# Shaping a nanobody against staphylococcal single-stranded DNA-binding protein

The target, single-stranded DNA-binding protein from Staphylococcus: MPLINQFQVTGTFSKPPHYFDASETPFITFSIKVKRNYHSKNDKPIYDFLSCKAFGATATYIHETCKEEDHVAITGQIQTRRFEYQGERRYATELVVSQLENFPL

The starting nanobody: QLQLVESGGGLVQAGGSMRLSCAASGTISDYTVGWHRQAPGKQRELVAKILFIFTAYDDSVKGRFTISRDNTKNTVYLQMNSLKVEDTAVYYCAAAEAMKGDFGYWGQGTQVTVSS

Folding the sequences together gives this model.
Amino acid sequence: MPLINQFQVTGTFSKPPHYFDASETPFITFSIKVKRNYHSKNDKPIYDFLSCKAFGATATYIHETCKEEDHVAITGQIQTRRFEYQGERRYATELVVSQLENFPL
Amino acid sequence: QLQLVESGGGLVQAGGSMRLSCAASGTISDYTVGWHRQAPGKQRELVAKILFIFTAYDDSVKGRFTISRDNTKNTVYLQMNSLKVEDTAVYYCAAAEAMKGDFGYWGQGTQVTVSS
């Protein structure tokens, strides 16, 4: 069977991206705010805040062109990052962005 | 060098429907593809664009026009319903490479004429 791991999301930067260029491979971390297609019981919008990162040229592009509240379309792969906390193995789910575009009309 | 060829234009009565096609010479699955139009004496305007599953429309065509793509055929479509005389224009297909910001590839255009 073919292996499929791909996400496609539109949303806005919830805060300024954090760029790291001191490593061997530059990378950037950011959070994308995505509105759900339904409201809360109090008729208020519901948002998800998705943990994203990008590497290399994509990280550089995001660093140079993106700011808080920008509207974007993103695609890439979903990955887990393993780490330890107080002797226990923990996992974080992260969206690794391979392509990002400004997407207002 | 990516090439785009529009087809499907012609004469249609107001209230009618028409479907435009944009055939690409290569893979466009990660390109933003847009339909633009230019009416006589007016500036060229973007009316619809598609990237992956995401679509966006100008307010003047929202609810009447639908952009879609078939990546297996490297083709993008514009379904135009409830056509109005003011939709009369030359329609252009254009594509932007990933993370380039601008439409860098353009077709030669196809004429759409809506008669009353």
């Amino acid at each position: 069977m073919p292996l499929i791991n791909q996400f496609q999301v539109t949303g806005t930067f919830s805060k300024p991206p954090h760029y790291f260029d001191a490593s061997e491979t530059p990378f950037i971390t950011f959070s994308i705010k995505v509105k759900r297609n339904y409201h809360s019981k109090n008729d208020k919008p519901i948002y998800d805040f998705l943990s994203c990162k990008a590497f290399g040229a994509t990280a550089t592009y995001i660093h140079e062109t993106c700011k808080e509240e920008d509207h974007v379309a993103i695609t890439g792969q979903i990955q887990t990052r393993r780490f330890e906390y107080q002797g226990e193995r923990r996992y974080a789910t992260e969206l690794v962005v391979s392509q990002l575009e400004n997407f207002p009309l | 060098q990516l090439q785009l060829v529009e087809s499907g234009g012609g004469l249609v009565q107001a209230g009618g429907s028409m479907r435009l096609s944009c055939a690409a010479s290569g893979t466009i699955s990660d390109y933003t593809v847009g339909w633009h139009r230019q009416a006589p004496g007016k500036q060229r305007e973007l009316v619809a664009k598609i990237l992956f599953i995401f679509t966006a429309y100008d307010d003047s065509v929202k609810g009447r026009f639908t952009i879609s793509r078939d990546n297996t055929k490297n083709t993008v479509y514009l379904q135009m319903n409830s056509l109005k005389v003011e939709d009369t224009a030359v329609y252009y297909c254009a594509a932007a490479e990933a993370m380039k910001g601008d439409f860098g590839y353009w077709g030669q255009g196809t004429q759409v004429t809506v008669s009353s």

The site spans target strand residues Gln8 to Thr10, Ala73 to Thr75 and Ser98 to Asn102, helix residues Thr58 and Tyr61, and the hydrophobic tail, Phe103 to Leu105. The binder's CDR2 lies across the strands and tail, while CDR3 reaches toward the helix. Numbering runs sequentially along each chain, without an antibody scheme.

None of these binders has been made or tested; structures and binding outcomes alike are predictions. Each round makes one replacement in the reference, the best design so far.

## CDR2 on the strands

Q: What verdict would you give F54W for binding the target?

A: Strongly unfavourable; predicted binding falls sharply. Binder Phe54 rests against target Gln8, Val9, Thr10, Ala73 and Phe103. The tryptophan variant cannot be placed reliably, perhaps because its larger ring does not fit there.

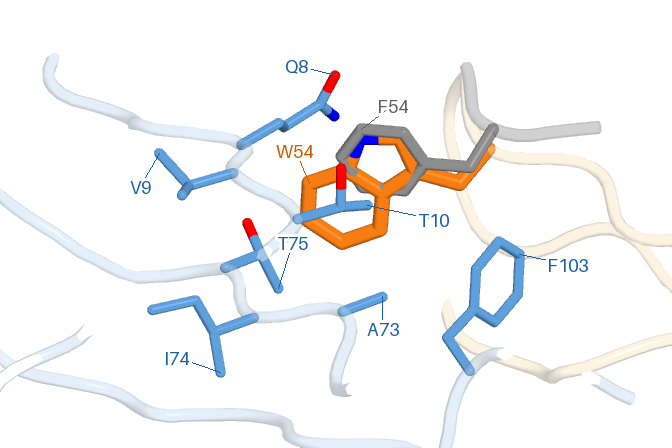
F54W, with the old side chain gray, the new one orange, and target residues including Gln8, Val9, Thr10 and Phe103 blue. These views use one predicted model apiece and draw its polar contacts as dashes; the discussion ignores those that don't recur across predictions.

Q: How does L51W, also in CDR2, fare against the reference?

A: About equally, by prediction. Binder Leu51 touches target Glu101 and Phe103, and tryptophan adds Ala73, Thr75, Gln99 and Leu100. Losses elsewhere may offset this, including the backbone hydrogen bond from binder Asp30 to target Gln99. Leucine stays.

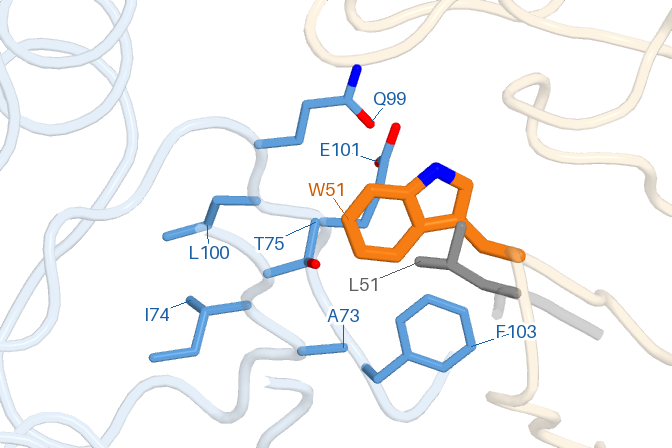
L51W beside target Ala73, Thr75, Gln99, Glu101 and Phe103.

Q: Would F54S bind less well than the reference, as well, or better?

A: Far less well, the prediction says. Small, polar serine yields no dependable bound arrangement, and presumably cannot cover the surface that binder Phe54 does. Taken with tryptophan, this suggests a close fit for phenylalanine.

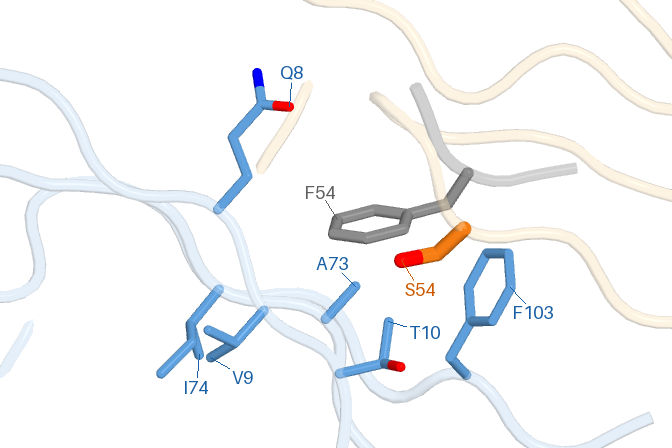
F54S beside target Gln8, Val9, Thr10, Ala73 and Phe103.

## The margins of CDR3 and CDR2

Q: What binding outcome do you expect from E97D in CDR3?

A: Likely much impaired relative to the reference. Binder Glu97 only grazes target Glu101, yet shortening it while keeping its charge leaves the modelled complex uncertain. The contacts do not explain this.

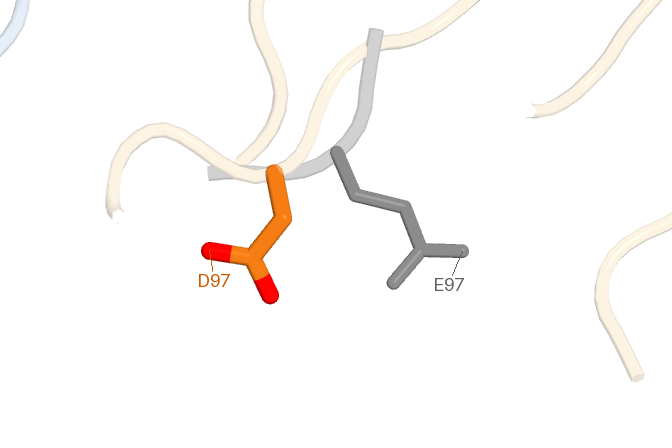
E97D, with no target residue near enough to be drawn.

Q: Is complex formation favoured or disfavoured by T55R in CDR2?

A: Neither, by prediction. Binder Thr55 just brushes target Phe103, and so does arginine, whose charge apparently finds no partner. Threonine stays.

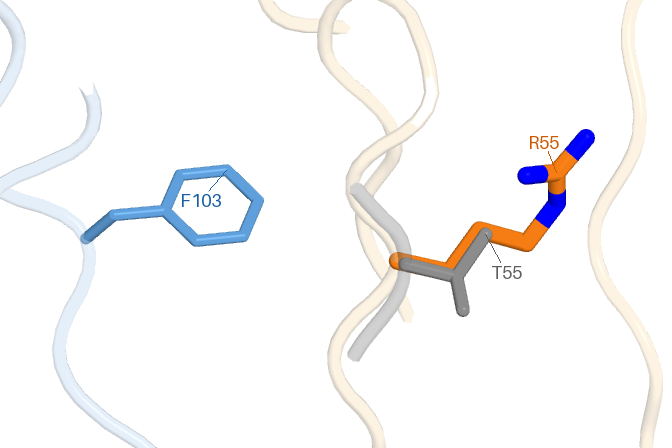
T55R beside target Phe103.

## Around target Gln99 and Glu101

Q: Briefly, M99F in CDR3 and binding?

A: It greatly impairs predicted binding. Binder Met99 lies against target Tyr61 and Gln99, and its backbone hydrogen-bonds to Glu101. Phenylalanine gives no trustworthy placement; a rigid ring may not fit where a flexible chain does.

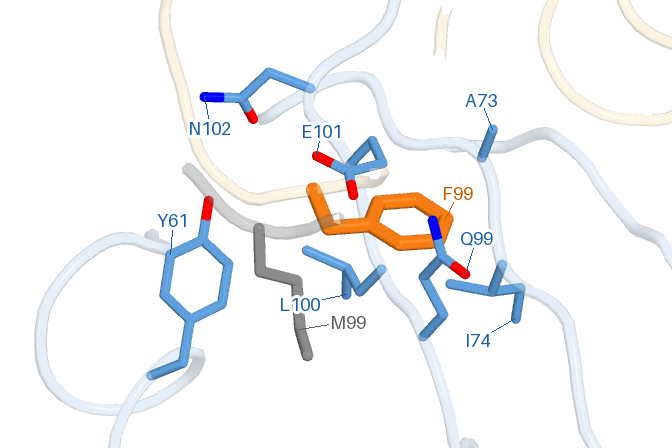
M99F laid onto the earlier design's pose, beside target Tyr61, Gln99, Leu100 and Glu101.

Q: What is your verdict on L51I in CDR2?

A: Favourable; predicted binding goes up. Isoleucine keeps leucine's contacts with target Glu101 and Phe103. Nearby, binder Lys49 gains a hydrogen bond to the backbone of target Asn102 and contact with Pro104, while binder Phe52 reaches target Ala73. Branching closer to the backbone may settle these neighbours. L51I joins the reference.

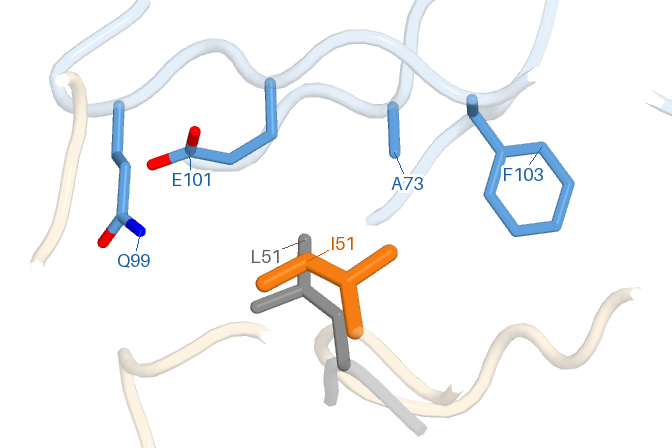
L51I beside target Ala73, Gln99, Glu101 and Phe103.

Q: How does M99N fare against this reference?

A: It is predicted to fare better. Binder Asn99 keeps methionine's contacts and adds hydrogen bonds to the backbone of target Ser98 and Leu100, though binder Lys49 no longer rests on target Pro104. A short amide can both donate and accept hydrogen bonds, which plausibly suits this accessible stretch of backbone. M99N is carried forward.

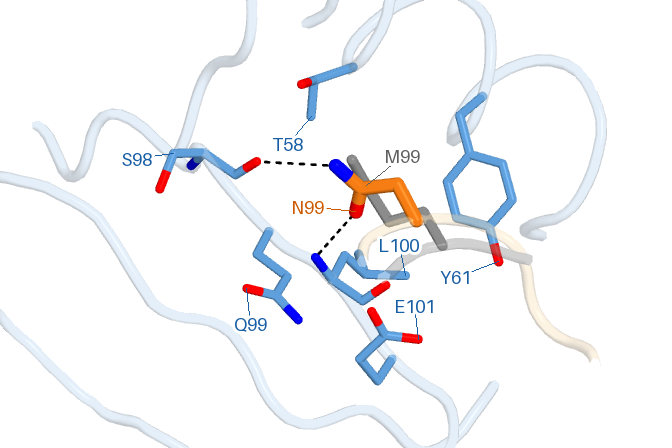
M99N beside target Tyr61 and Ser98 to Glu101.

Q: Would K100W, next along CDR3, bind better than the reference, as well, or less well?

A: Far less well, by prediction. Binder Lys100 hardly meets target Tyr61, so little direct contact is at stake. Yet the variant has no reliable placement, perhaps because the bulky ring disturbs the loop.

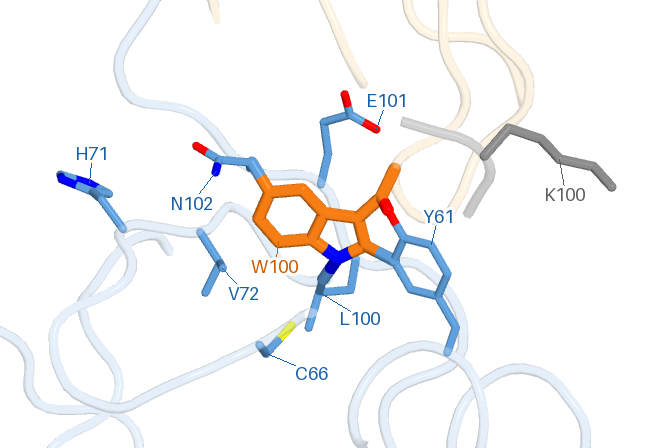
K100W beside target Tyr61, Cys66, His71 and Leu100 to Asn102.

## The strand surface around target Thr75

Q: What do you expect of F52I in CDR2?

A: Binding is likely impaired. Binder Phe52 spans target Gln8, Ala73, Ile74, Thr75 and Gln99, whereas isoleucine reaches only Gln8 and Thr75. Binder Ala56 and Asn99 also lose packing against target Phe103 and Gln99, respectively. Hydrophobicity without breadth seems insufficient.

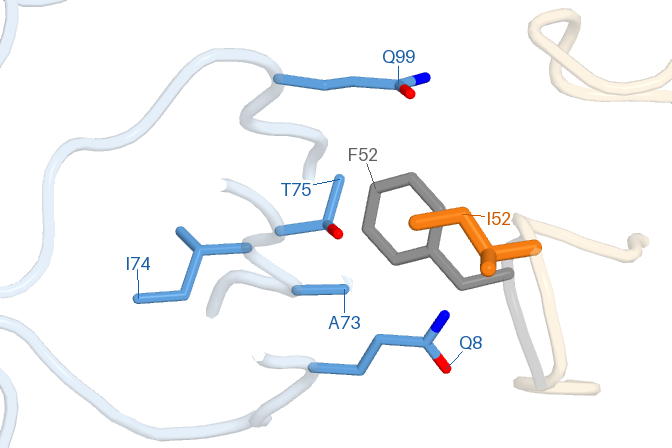
F52I beside target Gln8, Ala73 to Thr75, and Gln99.

Q: Does F52W favour or disfavour complex formation?

A: It is predicted to favour it. Tryptophan meets the same target residues as phenylalanine, although binder Ile53 loses contact with target Gln8. The broader ring may cover the strands more fully. F52W enters the reference.

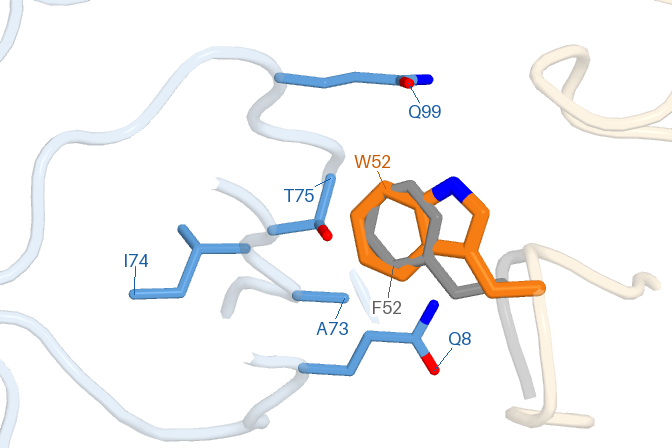
F52W beside target Gln8, Ala73 to Thr75, and Gln99.

## CDR2 from the tail to the strands

Q: K49I and binding?

A: It severely impairs predicted binding. In this reference, binder Lys49 lies along target Phe103, Pro104 and Leu105 and hydrogen-bonds to the backbone of Asn102 and Pro104. Isoleucine keeps the packing but cannot make those bonds, which probably explains the loss. Binder Phe54 also parts from target Ala73, and binder Ala56 from target Pro104.

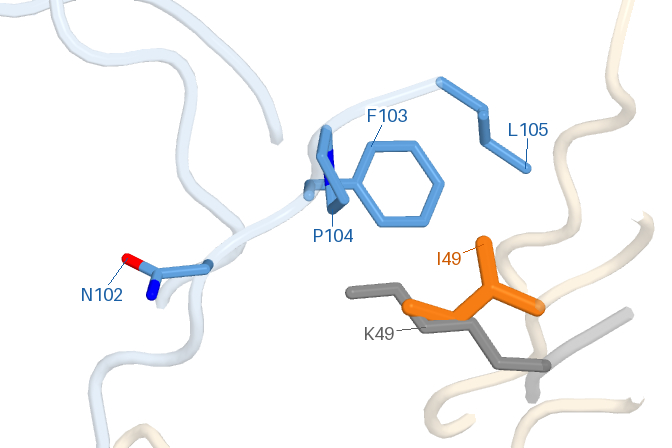
K49I beside target Asn102 to Leu105.

Q: What verdict would you give T55E?

A: Neutral; predicted binding is about flat. Glutamate only skims target Phe103, as threonine and arginine do, so neither charge seems to matter here. Threonine stays.

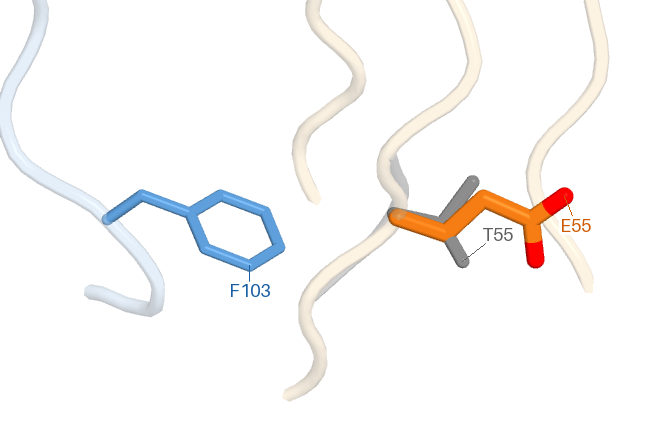
T55E beside target Phe103.

Q: How does W52H compare with the reference?

A: It fares far worse in the prediction. Histidine keeps target Gln8 and Thr75 and hydrogen-bonds to Gln99, but gives up Ala73 and Ile74. Binder Ile51 also loses target Phe103. The new bond apparently cannot repay the coverage lost with a smaller, more polar ring.

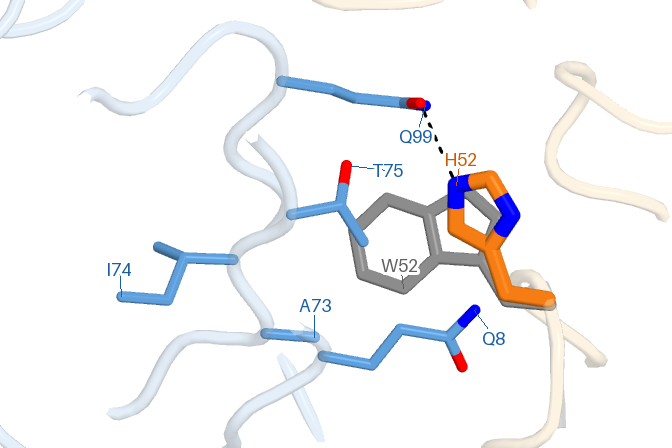
W52H beside target Gln8, Ala73 to Thr75, and Gln99.

## The target's helix and tail

Q: Would K100T in CDR3 bind less well, as well, or better?

A: About as well, by prediction. Threonine, like lysine, makes only glancing contact with target Tyr61. The charge therefore seems dispensable, which points toward bulk as tryptophan's problem here. Lysine stays.

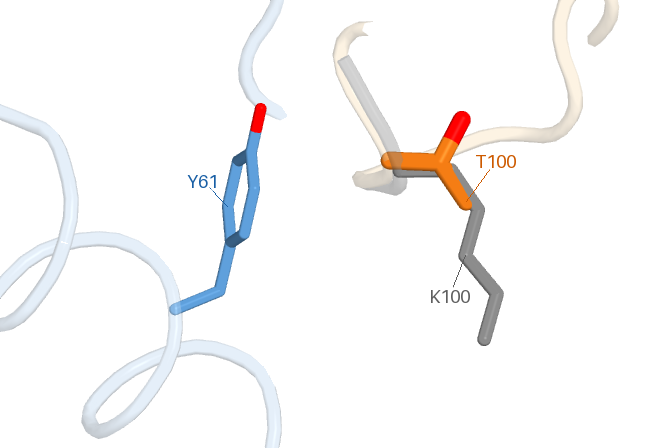
K100T beside target Tyr61.

Q: What outcome do you expect from G101N in CDR3?

A: Binding is likely comparable to the reference. The backbone of binder Gly101 hydrogen-bonds to target Tyr61. Asparagine preserves this and adds a bond to target Asn102, perhaps worth little more than a bond to water. Glycine stays.

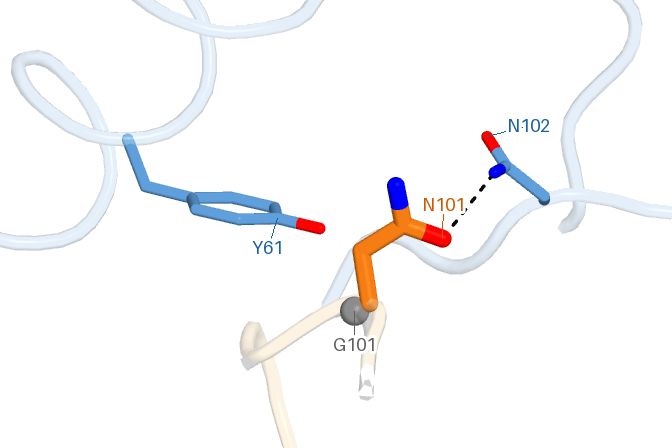
G101N beside target Tyr61 and Asn102.

Q: Is complex formation favoured or disfavoured by G101L?

A: Disfavoured, as modelled. Leucine touches target Thr65, but the backbone bond to Tyr61 disappears. Since asparagine is tolerated, the likely cost is losing that bond, rather than simply having a side chain.

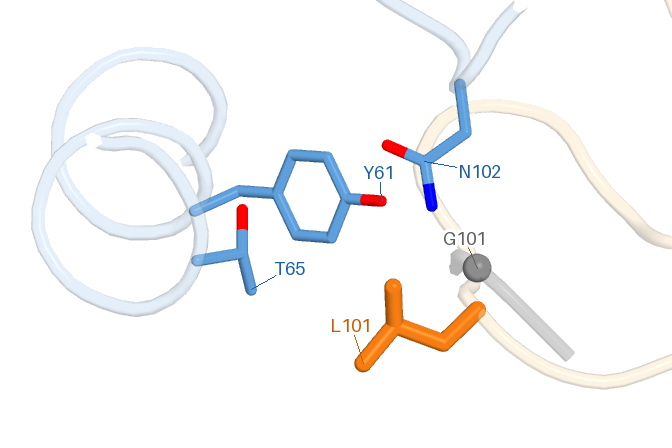
G101L beside target Tyr61, Thr65 and Asn102.

Q: Briefly, K49G in CDR2 and binding?

A: It sharply impairs predicted binding. Glycine loses lysine's hydrogen bonds and scarcely reaches target Phe103 and Leu105. Binder Phe54 and Ala56 shed the same contacts as with K49I, suggesting that lysine helps hold its neighbours against the target.

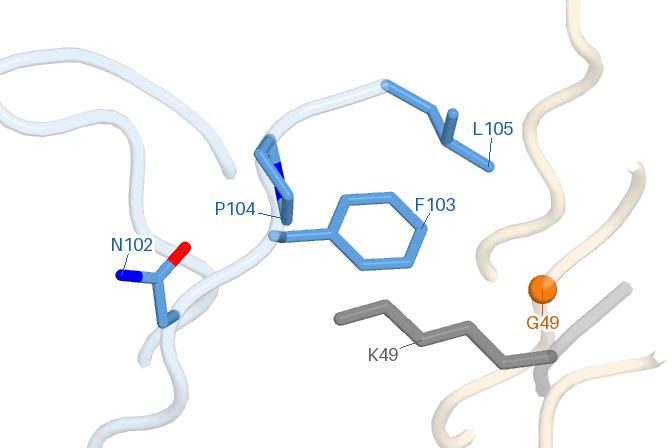
K49G beside target Asn102 to Leu105.

## The whole interface

The best design carries L51I, M99N and F52W. It is predicted to bind far better than the start, and its interface is modelled with confidence.

Its sequence: QLQLVESGGGLVQAGGSMRLSCAASGTISDYTVGWHRQAPGKQRELVAKIIWIFTAYDDSVKGRFTISRDNTKNTVYLQMNSLKVEDTAVYYCAAAEANKGDFGYWGQGTQVTVSS

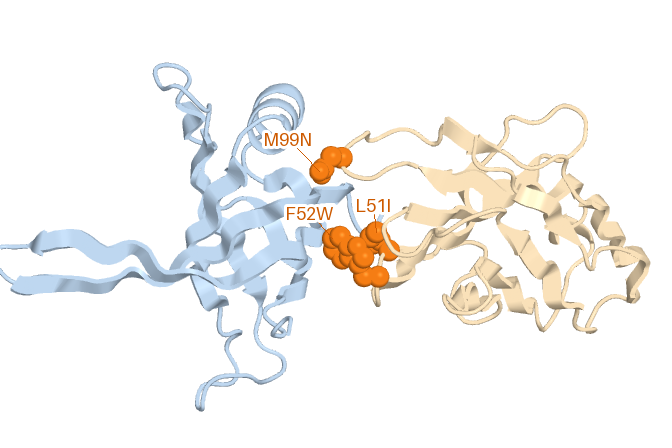
The final complex, with the target pale blue, the binder pale orange, and the side chains changed by L51I, F52W and M99N as orange spheres.

So what does this target want from a binder? Across its strands, the predictions favour fitted hydrophobic side chains: broad tryptophan at binder position 52, phenylalanine at 54 and branched isoleucine at 51. Along its accessible backbone they favour hydrogen-bond partners, with binder Lys49 at the tail and binder Asn99 beside target Ser98 and Leu100. They also favour preserving the backbone bond from binder position 101 to target Tyr61.

In the binder, the predictions argue against bulky aromatics at 99 and 100, smaller side chains at 52, tryptophan or serine at 54, leucine at 101, removing Lys49 and shortening Glu97. Position 55 tolerates either charge, and extra contacts alone do not guarantee better predicted binding.